# Side-chain requirements of a nanobody against acylphosphatase

The target is an acylphosphatase from Lactobacillales: MRAVTLKATGRVQGVGFRWATKVAADKCGVNGIVRNLMDGSVFIEAEGEDQRVQVFIDVVRQSPTDFGKVKHLEVHEVEPQNYHDFRITN

The starting binder is a 124-residue nanobody: QVQLQESGGGLVQAGGSLKLSCTASGLTVSDYGMGWFRQIARKKREFVASITSIAGFTNYLDSVKGRFIISRDDAKNTLYLQMNSLKPEDTAVYYCAASNKSSFSTDPENWKYWGQGTQVTVSS

The site is largely helical, with the target's nonpolar Ala24, Cys28, Val55 and Val59 lying among the polar Lys27, Gln51, Arg52, Gln54, Asp58 and Gln62. The nanobody meets it mainly through its CDR2 and CDR3 loops. Numbering is sequential along each chain and follows no antibody scheme.

All structures are computed, and the effect of each sequence change is inferred from the predicted interface, not measured. Each variant is built on and compared with the reference, the best design up to that point.

## The loops facing target Lys27 and Asp58

The variant A55G/N100K/S102A ranks lower than the starting design. In the reference, binder Ala55 rests against target Lys27, binder Ser102 hydrogen-bonds to target Asp58, and binder Asn100 has no stable partner. Alanine cannot make that hydrogen bond, but the variant has no reliable placement from which to judge the cause.

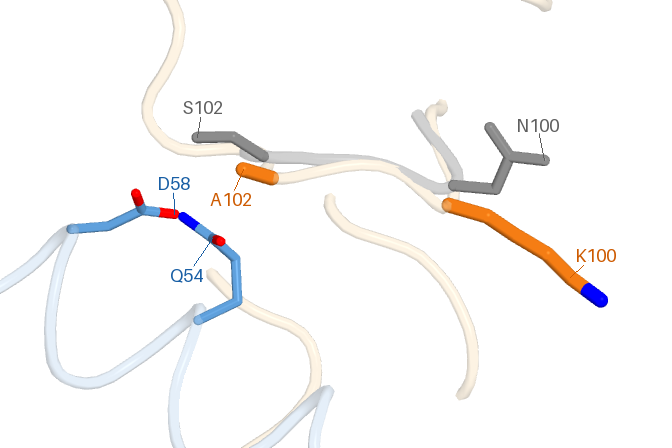
S102A and N100K are overlaid on the reference pose near target Gln54 and Asp58, with old side chains gray, new ones orange and target residues blue. In every panel, a dashed line is a polar contact in that particular model; some don't hold up in repeat predictions, and the text doesn't count them.

Computed binding also goes down with S102A, S103G and D107R, all in CDR3. Binder Ser103 originally grazes target Asp58, while binder Asp107 makes no lasting contact. The hydroxyl at 102 is again removed, but the pose is uncertain and the three effects cannot be separated.

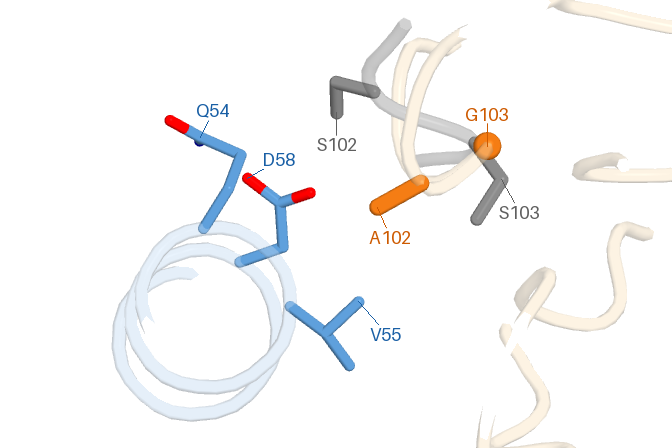
S102A and S103G are overlaid on the reference pose beside target Gln54, Val55 and Asp58.

Combining S53F, S102A and S103G lowers the rank. Binder Ser53 and Ser102 hydrogen-bond to target Gln51 and Asp58 respectively, and both become nonpolar. No dependable pose shows what replaces those bonds.

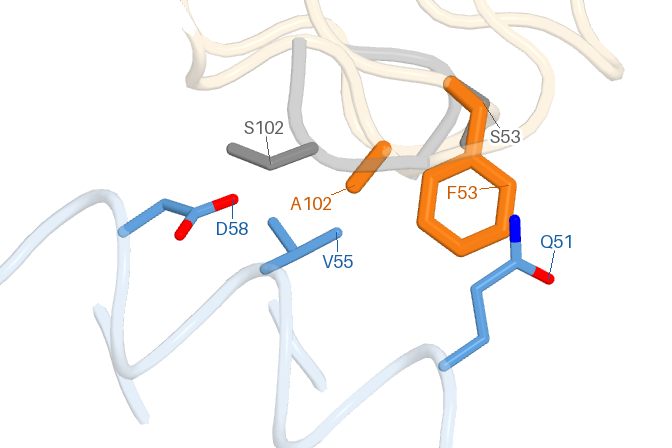
S53F and S102A appear on the reference pose with target Gln51, Val55 and Asp58.

With I54A, A55P and F104Y, computed binding goes down. In the reference, binder Ile54 lies against target Gln51, Arg52 and Val55, and binder Phe104 against target Val59 and Gln62. Alanine offers less nonpolar surface, proline constrains the backbone and tyrosine adds a hydroxyl, any of which might explain the unsettled pose.

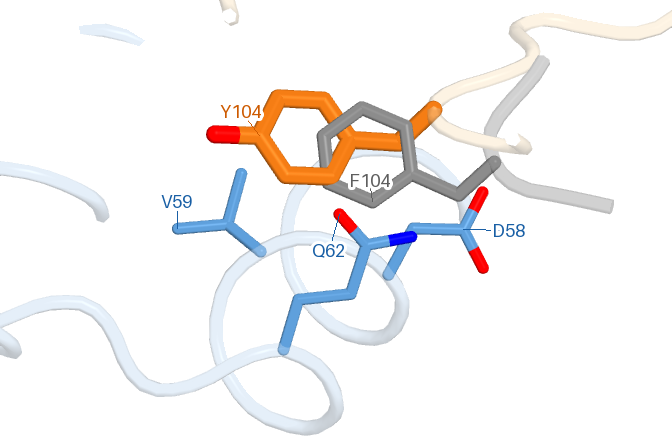
F104Y is shown with target Asp58, Val59 and Gln62.

The substitutions F57I, N59T and S102W rank lower, leaving the starting design as the reference. Binder Phe57 spans target Ala24, Lys27, Cys28, Val55 and Val59, whereas binder Asn59 only brushes target Gln62. Isoleucine may cover the patch less well than a ring, or tryptophan may crowd target Asp58, but the variant cannot be placed with confidence.

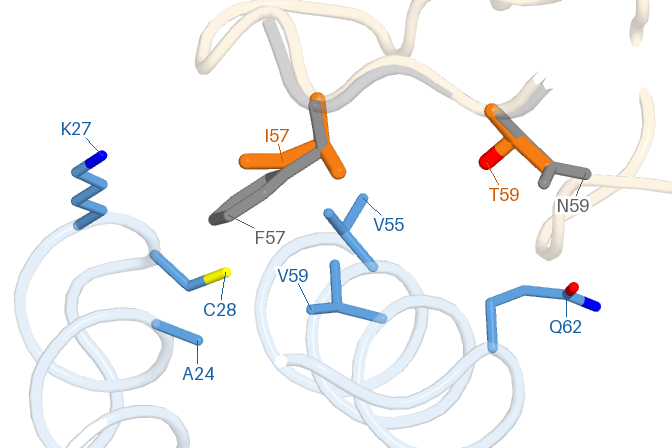
F57I and N59T are overlaid on the reference pose among target Ala24, Lys27, Cys28, Val55, Val59 and Gln62.

## Loop packing around target Val55

The variant G33N/A55G/S103G ranks higher and becomes the reference. Binder Asn33, in CDR1, has no stable target contact, like the glycine it replaces. Binder Gly55 only skims target Lys27, and binder Gly103 skims target Val55 and Asp58. The hydrogen bonds of binder Ser53 and Ser102 disappear, as does the packing of binder Thr52 on target Val55. These contacts do not explain the gain, although glycine's freer backbone may help neighbouring side chains settle.

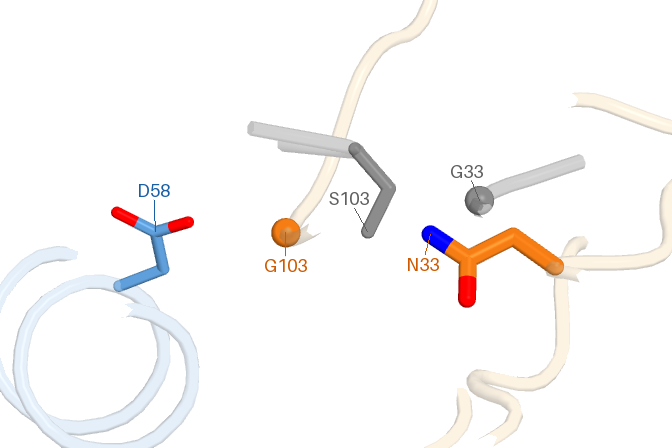
S103G and G33N are shown with target Asp58.

Computed binding falls sharply with I54R, G103D and F104L. In the new reference, binder Ile54 also reaches target Cys28, and binder Phe104 also rests on target Asp58. The variant has no clear pose, plausibly because arginine brings charge into nonpolar packing, aspartate repels target Asp58, or leucine cannot replace a flat ring.

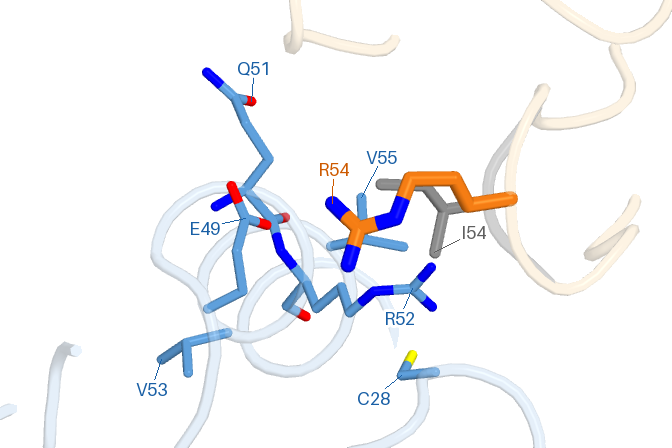
I54R is overlaid on the reference pose near target Cys28, Gln51, Arg52 and Val55.

Introducing G55A, S105A and K112D gives a lower rank. The nanobody adopts a different pose, in which its restored Ala55 meets target Val55, whereas the glycine lay near target Lys27. Binder positions 105 and 112 have no lasting contact before or after. The added methyl group may drive the shift, but it is not tested alone.

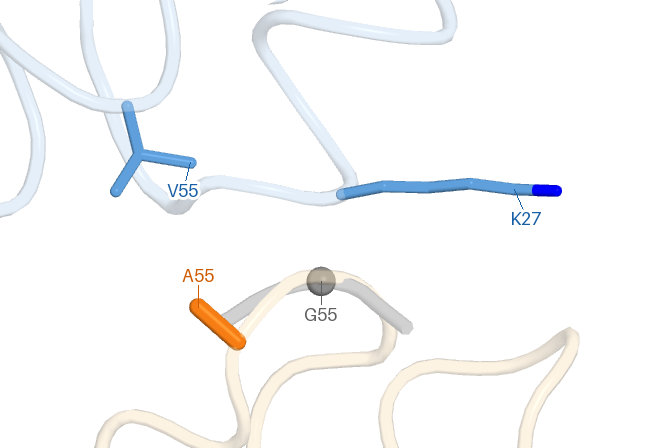
G55A is shown with target Lys27 and Val55.

The variant I54V/G103Y/F104Y ranks far lower. Valine shortens the side chain lying against target Cys28 and Val55, while the tyrosines add bulk and hydroxyls near target Asp58 and Val59. No trustworthy pose emerges, which may reflect a close fit that tolerates little change of shape.

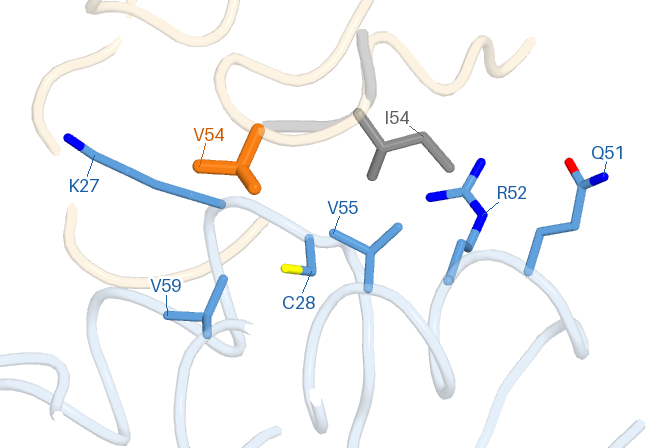
I54V is shown among target Lys27, Cys28, Gln51, Arg52, Val55 and Val59.

## Target Gln51 and the loop periphery

With S53F, N100K and S102A, computed binding goes up, and all three are carried forward. Binder Phe53 and Lys100 lightly touch target Gln51, where their predecessors had no steady contact, and binder Ala102 packs against it as the serine did. Each substitution appeared earlier in a lower-ranking variant, so context matters. Binder Ser102 had already lost its hydrogen bond in this background, which may make its hydroxyl dispensable.

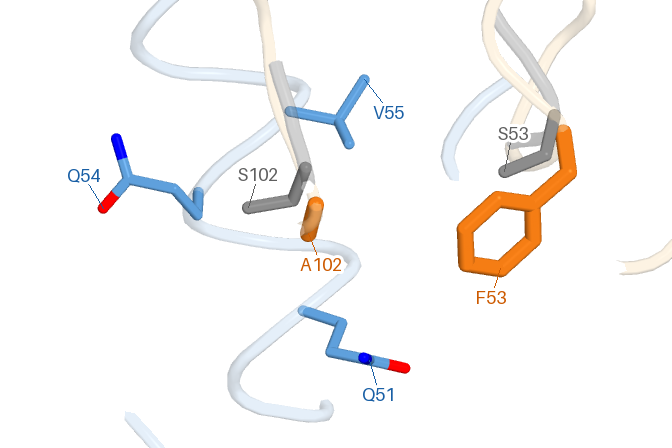
S102A and S53F are shown with target Gln51, Gln54 and Val55.

The substitutions V29L, S105I and D107R leave the rank essentially unchanged and are not retained. Consistent with this, binder position 29 in CDR1 and positions 105 and 107 in CDR3 have no stable target contact in either form.

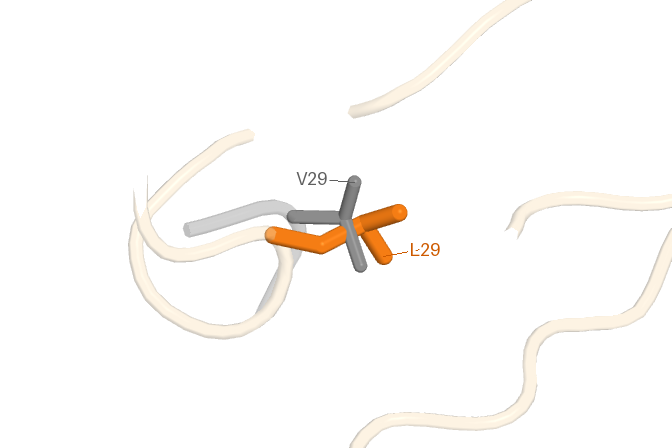
V29L is shown, with no target residue near enough to draw.

The combination V29L/S105I/N110D ranks higher and becomes the reference. None of these binder positions engages the target steadily before or after, but binder Lys100 gains a backbone hydrogen bond to target Gln51, suggesting an indirect adjustment of CDR3. The difference from the preceding variant could come from adding N110D or from omitting D107R.

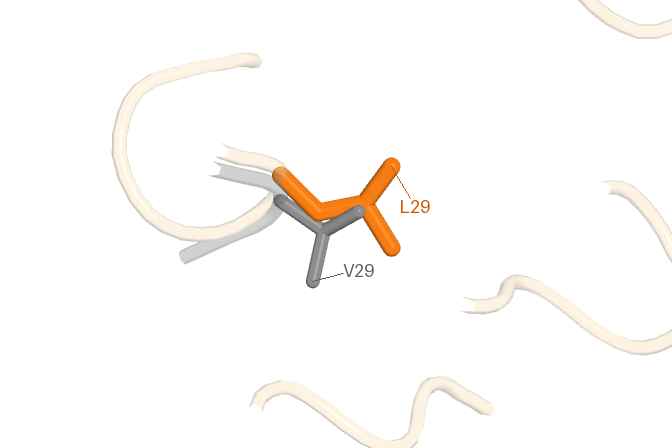
V29L appears without target residues, none being within drawing range.

## The nonpolar patch and its rim

Computed binding goes down steeply with T52I, F53L and F57Y. Binder Ile52 packs against target Val55, which the threonine only grazed, but binder Leu53 loses touch with target Gln51 and binder Lys100 loses its backbone bond. Binder Tyr57 keeps target Lys27 and Val59 while giving up Ala24, Cys28 and Val55. A hydroxyl probably suits this nonpolar patch poorly, although the other substitutions may contribute.

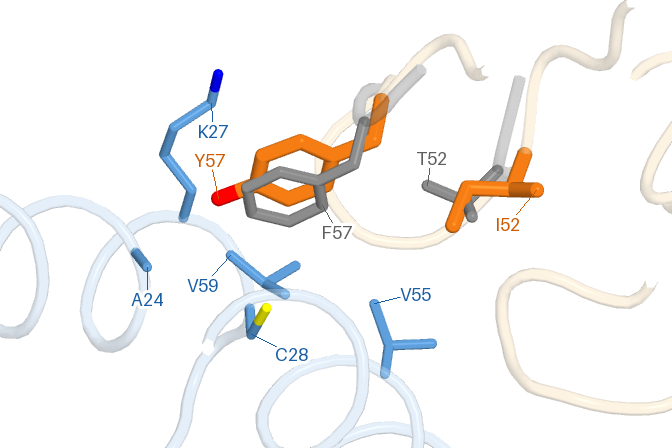
F57Y and T52I are shown with target Ala24, Lys27, Cys28, Val55 and Val59.

The variant F53L/G103I/F104R ranks far below the reference. There, binder Phe104 lies against target Asp58, Val59 and Gln62 and forms a backbone hydrogen bond with that aspartate. Arginine could in principle pair with the acid, but no reliable pose results. Loss of the ring and crowding at binder position 103 are both plausible causes.

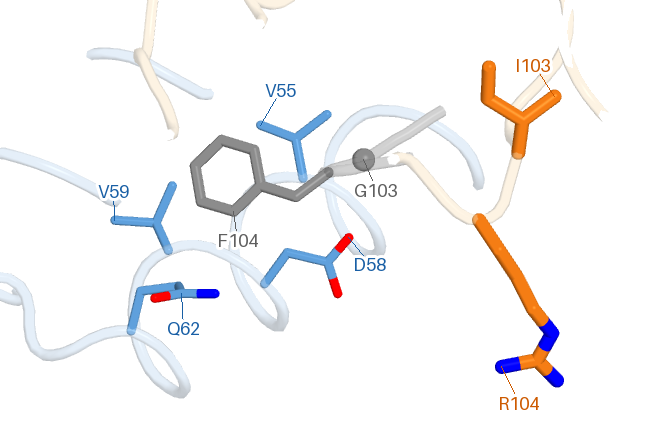
F104R and G103I are overlaid on the reference pose beside target Val55, Asp58, Val59 and Gln62.

A large drop in rank follows F53T, G55Q and A102G. In the reference, binder Ala102 sits against target Gln51 and Gln54, with binder Phe53 brushing the former. Shrinking both may weaken this packing, and glutamine may be too large near target Lys27, though the variant's placement is too uncertain to tell.

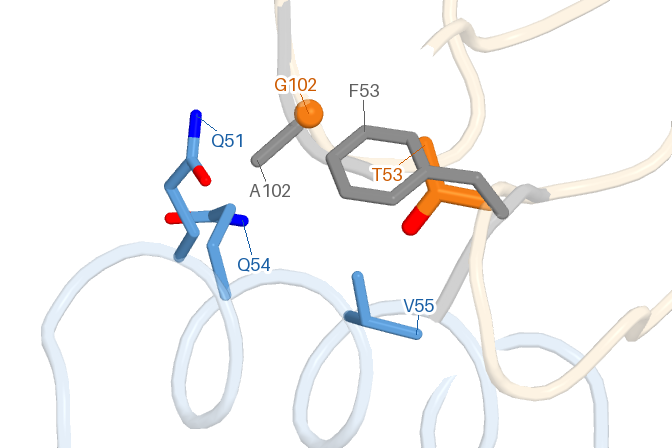
A102G and F53T appear on the reference pose with target Gln51, Gln54 and Val55.

With F53D, G55D and F57L, computed binding is much lower. Leucine replaces the binder ring that covers the nonpolar patch, and the aspartates replace residues lightly touching target Gln51 and Lys27. The pose is unresolved, perhaps through reduced packing and the cost of removing water from charged groups.

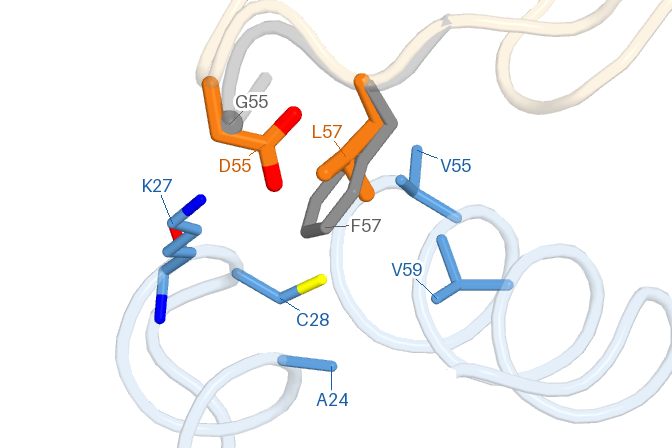
F57L and G55D are overlaid on the reference pose among target Ala24, Lys27, Cys28, Val55 and Val59.

The variant I54K/G55D/A102G likewise ranks far lower. Lysine puts a charge where binder Ile54 meets target Cys28 and Val55, and glycine removes the methyl group beside target Gln51 and Gln54. No convincing pose forms, so any attraction between binder Asp55 and target Lys27 appears insufficient to compensate.

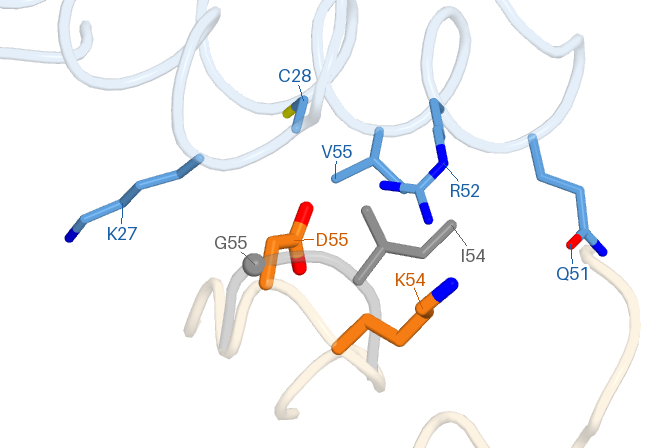
I54K and G55D appear on the reference pose with target Lys27, Cys28, Gln51, Arg52 and Val55.

## The interface as a whole

The best design carries V29L, G33N, S53F, A55G, N100K, S102A, S103G, S105I and N110D. It ranks far higher than the start, and its interface is predicted with moderate confidence.

Its sequence is: QVQLQESGGGLVQAGGSLKLSCTASGLTLSDYNMGWFRQIARKKREFVASITFIGGFTNYLDSVKGRFIISRDDAKNTLYLQMNSLKPEDTAVYYCAASKKAGFITDPEDWKYWGQGTQVTVSS

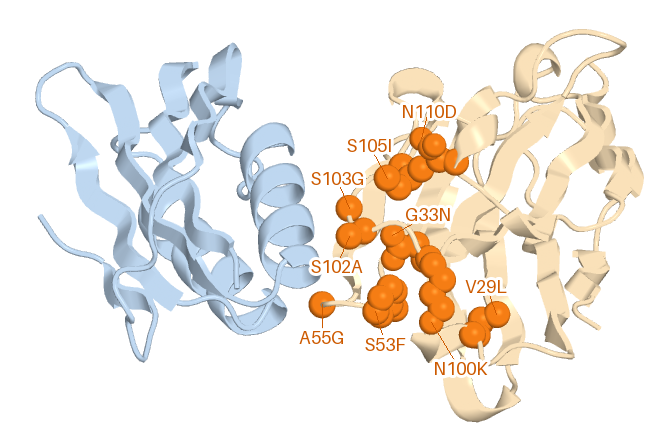
The final complex shows the target in pale blue and the binder in pale orange, with side chains that differ from the start as orange spheres.

The predictions favor a nonpolar core on the binder: Ile54 against target Cys28, Gln51, Arg52 and Val55; Phe57 across target Ala24, Lys27, Cys28, Val55 and Val59; and Phe104 against target Asp58, Val59 and Gln62. Beside this core, the binder's small Ala102 fits against target Gln51 and Gln54. Backbone hydrogen bonds link binder Lys100 to target Gln51 and binder Phe104 to target Asp58.

Elsewhere in the binder, the predictions favor glycine at 55 and 103 and, in that background, phenylalanine at 53. They disfavor charge or shorter side chains at 54, tyrosine or nonaromatic residues at 57 and 104, bulky or acidic residues at 55 and 103, and glycine at 102. Because the substitutions come in groups, each of these preferences remains an inference.